Biochemist: The target is the BACK domain of Kelch repeat and BTB domain-containing protein 2 from Pongo abelii: CVRLLSFADLFSCEELKQSAKRMVEHKFTAVYHQDAFMQLSHDLLIDILSSDNLNVEKEETVREAAMLWLEYNTESRSQYLSSVLSQIRIDALSEVT

The starting binder is a nanobody, numbered sequentially along its chain: QVQLVEYGGGSVQAGGYLRLSCVASGSTFLLLTMGWYRQAPGKERELVASIDYLGTTNYADSVKGRFTISRDNAKNTVYLQMNSLKPEDTAVYYCAARRFSTREYDYWGQGTQVTVSS

Predicted starting complex, target first:
């Protein structure tokens, strides 16, 4: 379903895109380790991570998915660190002690 | 890809304190789990403390309550505050980092000597 989502987005098939998105949301825990997930565009990743309909038991799974996606291609994806991390409610600032 | 440089080692008397710092190069610091290891002469390298990307810490039993690990993501720096130092803390201290997806620490600093005299 993840490849279908990327395909539907690439060709601007909005109804198919929303149907594929619902499948990814429902099966999130099964799909976020897949290579097709790691190849999601930044915009699609944000769309998925911000969804209130993700079928996950713990927010740690969403954080893991975001971290794996970022790490997959850190050179090109470093520009997205702030936006992706804000979706998973990570405090990006820490105090010096 | 990631270079780690330790600072702050030296000699102190027992009961003293030191603060080690480790500066990481590169844009990926936010994604790393950072750790401090130490190795005394003739002994195996051991994990002293770690801090993951969420700020969750873990400590060796031998240092709990005396050492504190922290990170400053804006400065790409991890710290080890070492209080109530004992002669058995004498070792070379190494900064280490691992990526989120790996189990083992892949990036290592050169080490900094800490000597605690009685």
């Amino acid at each position: 379903c993840v490849r279908l989502l990327s395909f539907a987005d690439l060709f601007s098939c909005e109804e198919l895109k929303q149907s594929a998105k619902r499948m990814v949301e429902h099966k999130f825990t099964a799909v976020y380790h897949q290579d097709a997930f790691m190849q999601l565009s930044h915009d699609l990743l944000i769309d998925i991570l911000s969804s209130d309909n993700l079928n996950v038991e713990k927010e740690e799974t969403v954080r893991e998915a975001a971290m794996l996606w970022l790490e997959y291609n850190t050179e090109s994806r470093s520009q997205y660190l702030s936006s992706v991390l804000s979706q998973i409610r990570i405090d990006a600032l820490s105090e010096v002690t | 890809q990631v270079q780690l440089v330790e600072y702050g080692g030296g000699s102190v008397q027992a009961g003293g304190y030191l603060r080690l710092s480790c500066v990481a190069s590169g844009s990926t610091f936010l994604l790393l789990t950072m750790g401090w290891y130490r190795q005394a002469p003739g002994k195996e390298r051991e994990l002293v403390a770690s801090i993951d990307y969420l700020g969750t810490t873990n400590y060796a039993d031998s240092v709990k309550g005396r050492f504190t690990i922290s990170r400053d993501n804006a400065k790409n720096t991890v710290y080890l505050q070492m209080n109530s130092l004992k002669p058995e803390d004498t070792a070379v201290y190494y900064c280490a980092a691992r990526r989120f997806s790996t189990r083992e620490y892949d990036y290592w600093g050169q080490g900094t000597q800490v000597t605690v005299s009685s």

How does it sit?

Structural biologist: Against the target's helices. In CDR1, T28 meets the target's T74, and L31 its M67, L70 and L81. In CDR2, Y53 and L54 cover target I90, with Y53 also on M67. In CDR3, F100 lies across the target's E64, M67 and L68, while R99, S101 and the F100 backbone engage its E71. All structures and effects here are a model's predictions, plausible but unverified by measurement.

Biochemist: Does the swap R99S make the binder stick better?

Structural biologist: No, predicted binding worsens. Arginine lies against target E71, whereas with serine the model finds no reliable placement. Serine is probably too short to supply that contact. The starting design remains the parent, the best so far, on which each step builds.

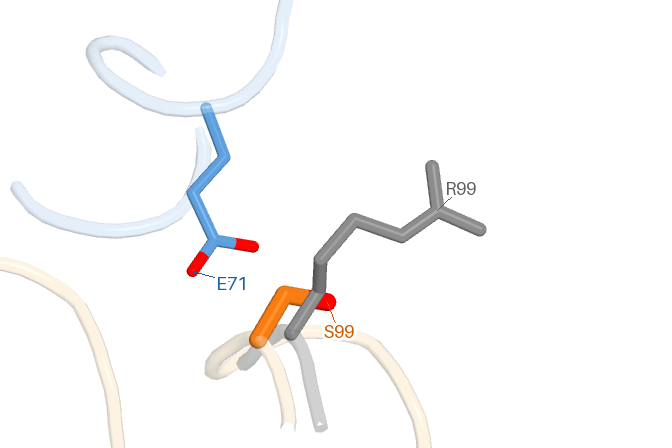
R99S beside target E71, with the old side chain gray, the new one orange and target residues blue. Only one of the repeated predictions is pictured each time, with dashes for its possible hydrogen bonds; the text counts only contacts that most of the models share.

Biochemist: How does binding shift, if at all, with L30V in CDR1?

Structural biologist: It hardly shifts in the prediction. Leucine only grazes the target, while valine rests against its S78 and L81. The binder moves, and its Y53 trades target I90 for L85 while its F100 leaves L68. Gains and losses seem to cancel, so the parent stays.

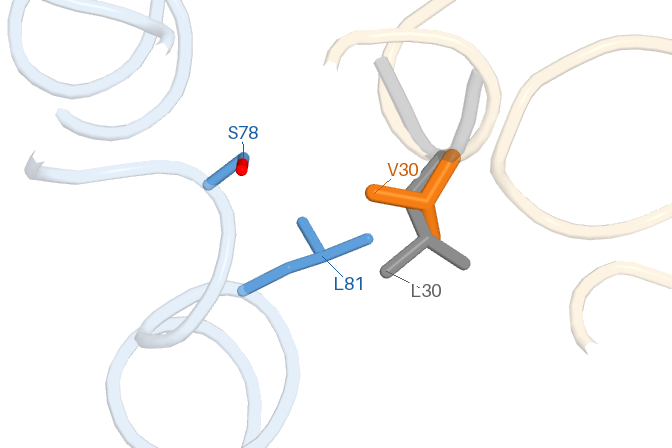
L30V with target S78 and L81, the old binder overlaid on the new pose.

Biochemist: L54P, G55R and F100Y together: keep or toss?

Structural biologist: Keep; predicted binding improves greatly. Proline retains leucine's contact with target I90 and may stiffen CDR2. Arginine brushes target E95, where glycine had no steady contact. Tyrosine keeps the ring against target E64 and M67 and, with its added hydroxyl, hydrogen-bonds to R63. As the pose adjusts, that target arginine also gains a salt bridge from binder D52 and a hydrogen bond from the Y53 backbone. Anchoring R63 plausibly helps, though no single swap can take the credit. This is the new parent.

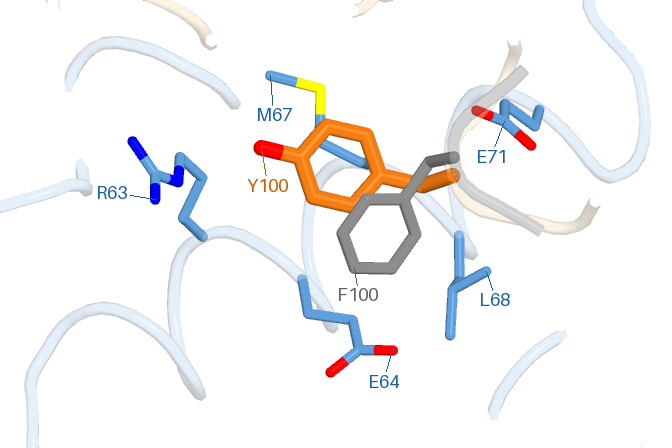
F100Y with target R63, E64, M67, L68 and E71.

Biochemist: Do Y53D, N58D and Y100F improve the grip?

Structural biologist: No, modelled binding is far worse, with no dependable pose. In the parent, Y53 covers the target's M67, L85 and I88, N58 touches its T97, and Y100 bonds to its R63. Aspartate seems ill suited to Y53's greasy patch, but the added charge at 58 or the missing hydroxyl could also matter.

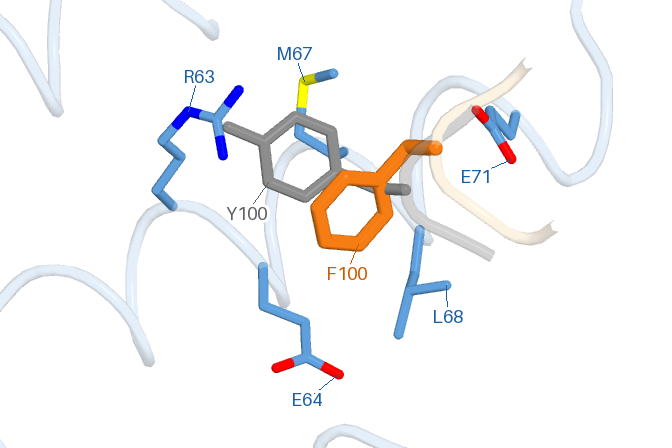
Y100F with target R63, E64, M67, L68 and E71.

Biochemist: Which way does binding move with L30Y, L31V and Y100N?

Structural biologist: Sharply downward, the model says, and the docking becomes uncertain. The parent's L30 touches target L85, its L31 reaches M67, L70 and L81, and its Y100 spans R63, E64 and M67. Shrinking the latter two may uncover hydrophobic surface, while tyrosine at 30 may crowd it.

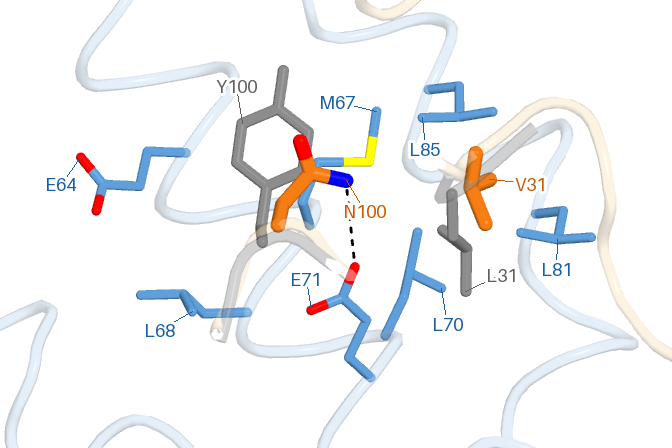
Y100N and L31V with target E64, M67, L68, L70, E71, L81 and L85.

Biochemist: D52L in CDR2: keep or toss?

Structural biologist: Either; predicted binding is about the same. The salt bridge to target R63 gives way to leucine resting against that arginine, and binder Y100 moves its hydrogen bond from R63 to E64. Arginine has a long hydrocarbon stem, so a nonpolar neighbour can apparently serve too. The parent is unchanged.

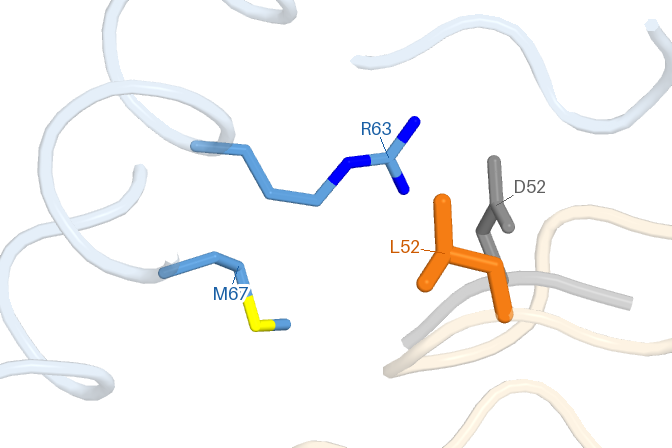
D52L with target R63 and M67.

Biochemist: Does D52L help when combined with T33I and D106A?

Structural biologist: Yes, computed binding improves. Leucine again replaces the salt bridge with a nonpolar contact to target R63. Position 33 in CDR1 and position 106 in CDR3 make no steady target contact before or after, so the contacts don't explain the gain. Since D52L alone is neutral, one or both companions probably contribute, perhaps through loop shape. All three enter the parent.

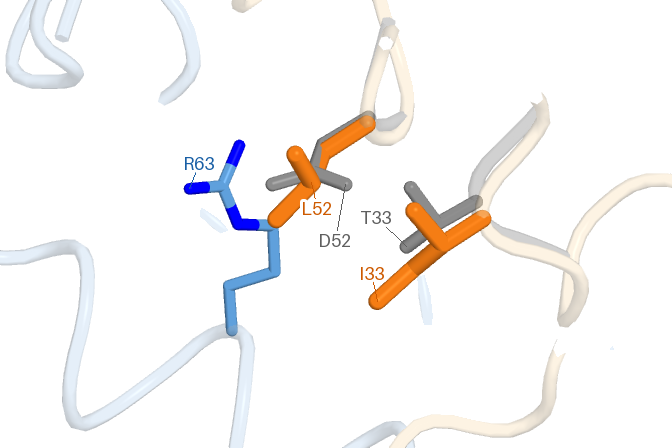
D52L and T33I with target R63.

Biochemist: What does L30V do on this parent?

Structural biologist: Predicted binding shifts upward, and the swap is carried forward. Leucine touches target L85, whereas valine sits against L81. Binder R99 loses its salt bridge and hydrogen bond to target E71, though it stays in contact. The compact side chain may fit this pose better; its neutral showing earlier suggests that context matters.

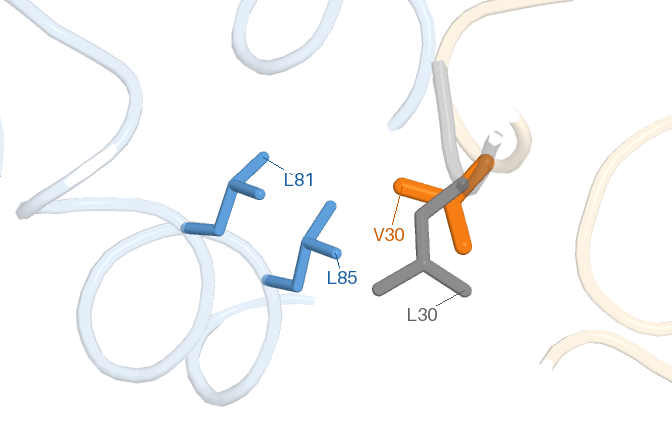
L30V with target L81 and L85.

Biochemist: Y53I, T56W and N58S, all in CDR2: keep or toss?

Structural biologist: Toss; expected binding falls steeply. Isoleucine touches target L81 and L85 but loses tyrosine's M67 contact and backbone bond to R63. Tryptophan spreads over the target's R63, M67, L85 and V96, giving up threonine's hydrogen bond to R63. Serine bonds to target E95, where asparagine skimmed T97. The binder shifts, and its T57 loses backbone pairing with E95. The new contacts seem a poor exchange for that network.

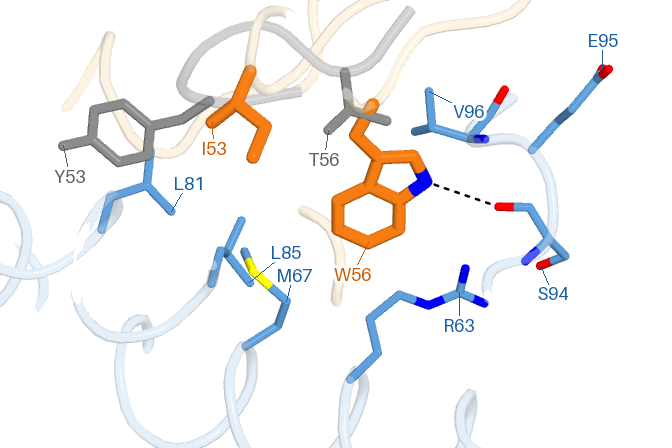
T56W and Y53I with target R63, M67, L81, L85, S94, E95 and V96, the old binder overlaid on the new pose.

Biochemist: Is the binder any stickier with P54A, R99I and Y100H?

Structural biologist: No, it is predicted to bind far worse and has no convincing placement. The parent's P54 meets target I90, R99 meets E71, and Y100 now covers M67 and L68. Each replacement is smaller, so lost coverage is plausible, though I can't apportion the blame.

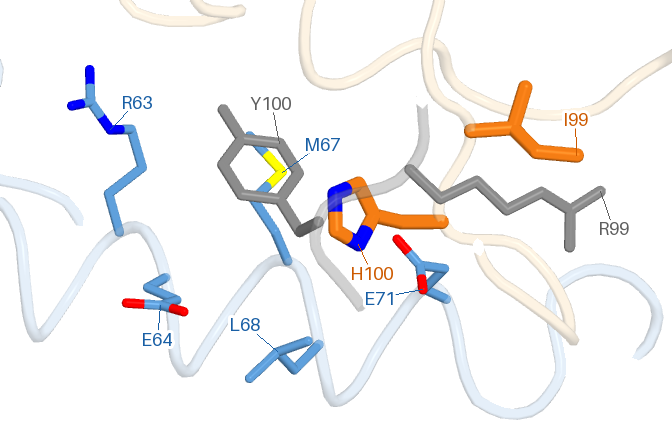
Y100H and R99I with target R63, E64, M67, L68 and E71, the variant overlaid on the earlier pose.

Biochemist: How does binding respond to T28V, Y53N and R55T?

Structural biologist: It drops heavily in the model. Position 28 moves from target L81 to T74. Asparagine only grazes target L85, losing tyrosine's hold on M67 and R63, and threonine cannot make the salt bridge that R55 forms with target E95 in this parent. Binder L52 and T56 also leave R63, suggesting that CDR2 comes unseated.

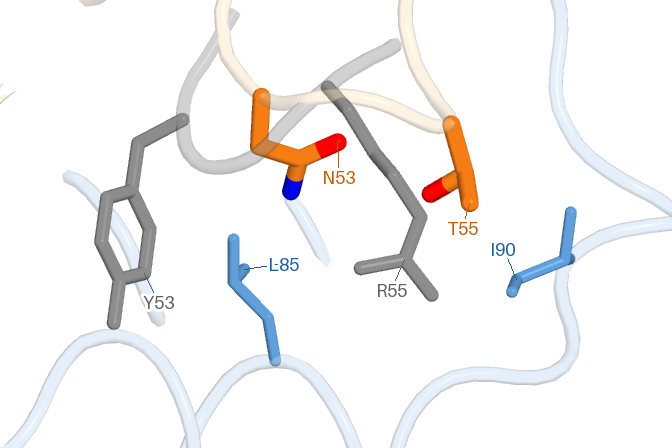
Y53N and R55T with target L85 and I90, the old binder overlaid on the new pose.

Biochemist: V30Y, Y53H and T57S: keep or toss?

Structural biologist: Toss; predicted binding is much poorer, and no pose is trustworthy. Tyrosine may be too bulky for valine's place by target L81, and histidine too polar for Y53's place on M67 and L85. Serine keeps the hydroxyl of T57, which bonds to the target's E95–T97 loop, but lacks its methyl. Any of these could contribute.

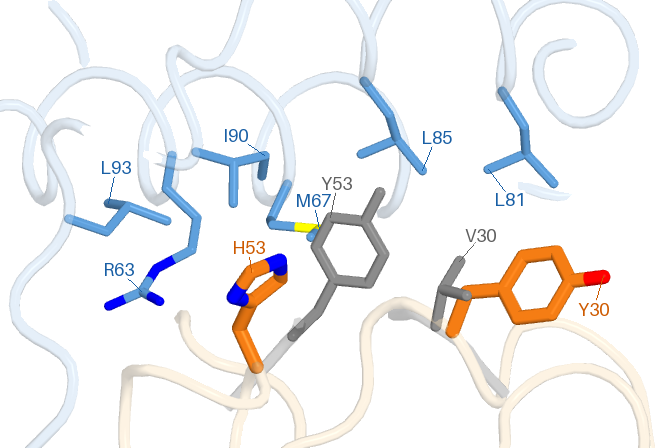
Y53H and V30Y with target R63, M67, L81, L85, I90 and L93, the variant overlaid on the earlier pose.

Biochemist: Does T57I alone tighten binding?

Structural biologist: No, computed binding weakens. Isoleucine preserves the backbone pairing with target E95 and T97 but loses threonine's additional hydrogen bonds, including one to the E95 backbone. The hydroxyl therefore appears useful against this loop.

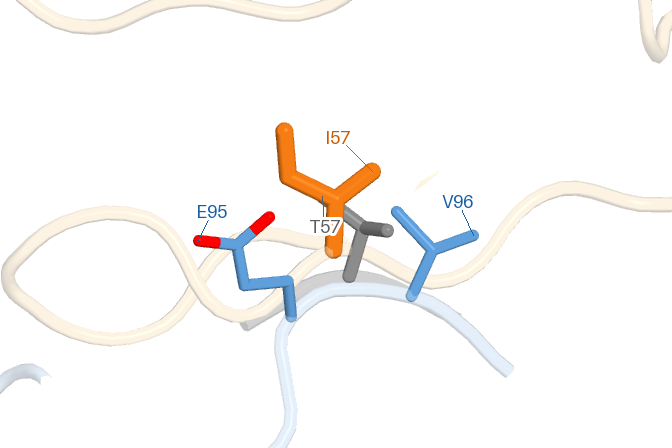
T57I with target E95 and V96.

Biochemist: Where does binding go if L52D, P54L and Y100F restore those starting residues?

Structural biologist: A long way down, by prediction. Aspartate loses leucine's contact with target R63 without regaining its salt bridge. Leucine at 54 only skims target I90, where proline sat snugly, while phenylalanine still covers M67. The pose shifts, and binder Y53 and T56 lose their bonds to R63. CDR2's seating seems to depend on these residues in combination.

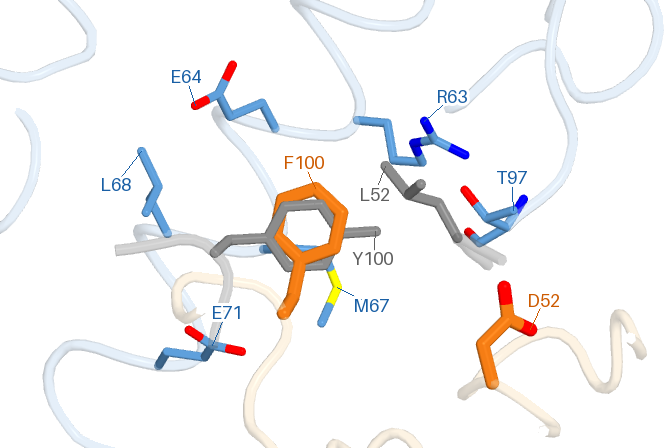
Y100F and L52D with target R63, E64, M67, L68, E71 and T97.

Biochemist: V30I: keep or toss?

Structural biologist: Either; modelled binding is essentially unaffected. Isoleucine keeps valine's contact with target L81 and also reaches L85, apparently to no net benefit. The parent retains valine.

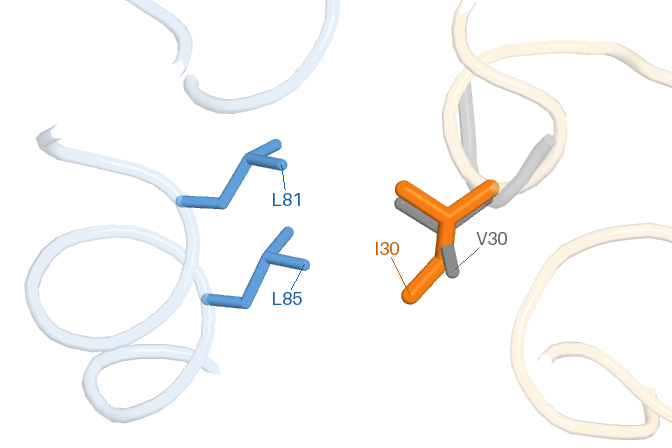
V30I with target L81 and L85.

Biochemist: Does L31R give a better hold?

Structural biologist: No, predicted binding is much worse. Leucine rests on target L70, but with arginine the binder docks differently. There it forms a salt bridge to target E59 and bonds to the backbones of the target's L49, S51 and Q87, while sitting near the like-charged target R89. The original hydrophobic site probably accepts a charge poorly, so these new bonds are no sign of progress.

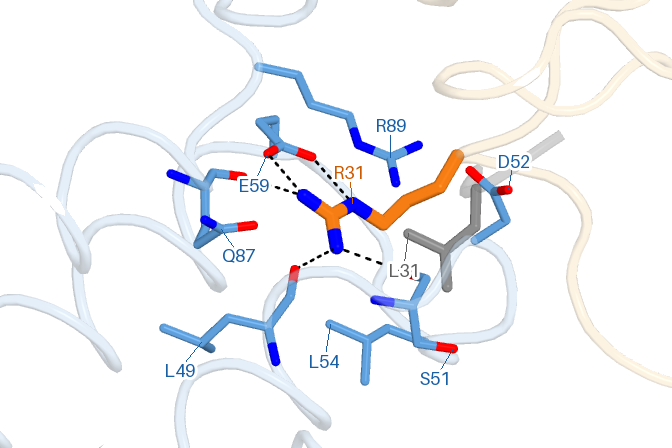
L31R with target L49, S51, D52, L54, E59, Q87 and R89, the old binder overlaid on the new pose.

Biochemist: How does binding shift with Y53D, T57H and S101E?

Structural biologist: Far downward in the prediction. Aspartate keeps only target L85 of tyrosine's partners, and histidine merely brushes the target loop that threonine bonded to. Glutamate replaces serine's side-chain hydrogen bond to target E71 with a nearby like charge. Repulsion and a loosened CDR2 could both contribute.

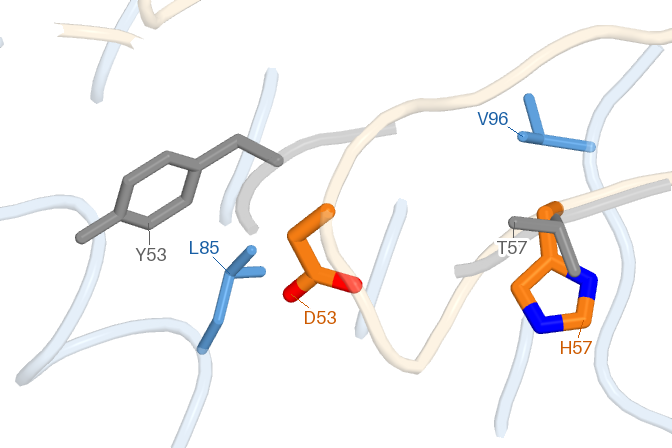
T57H and Y53D with target L85 and V96, the old binder overlaid on the new pose.

Biochemist: Which design comes out best overall?

Structural biologist: The parent carrying L30V, T33I, D52L, L54P, G55R, F100Y and D106A. It has a confidently modelled interface and is predicted to bind far better than the start: QVQLVEYGGGSVQAGGYLRLSCVASGSTFVLLIMGWYRQAPGKERELVASILYPRTTNYADSVKGRFTISRDNAKNTVYLQMNSLKPEDTAVYYCAARRYSTREYAYWGQGTQVTVSS

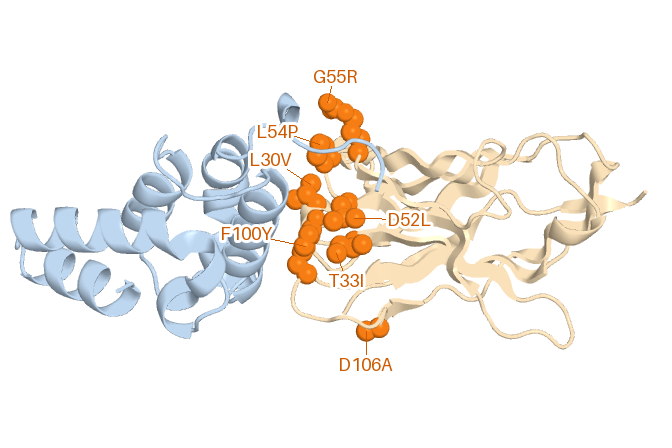
The final complex, with the target pale blue, the binder pale orange and side chains that differ from the start as orange spheres.

Biochemist: So what does this target want from a binder?

Structural biologist: The predictions favor nonpolar cover for its helices: a compact residue at binder position 30 against target L81, leucine at 31 against L70, proline at 54 against I90, and tyrosines at 53 and 100 around M67. They also favor well-placed polar partners. Binder T56 and the Y53 backbone bond to target R63, with L52 alongside, while T57 pairs with the E95–T97 loop and R55 offers E95 a positive charge. Target E71 suits a long arginine at 99 and a small hydroxyl at 101.

The clearest things to avoid are arginine at 31, serine at 99 and losing the hydroxyl at 57. Replacing Y53, shrinking Y100, and putting bulk at 30 or 56 or an acid at 101 also look unfavorable, though that evidence comes only from combined swaps.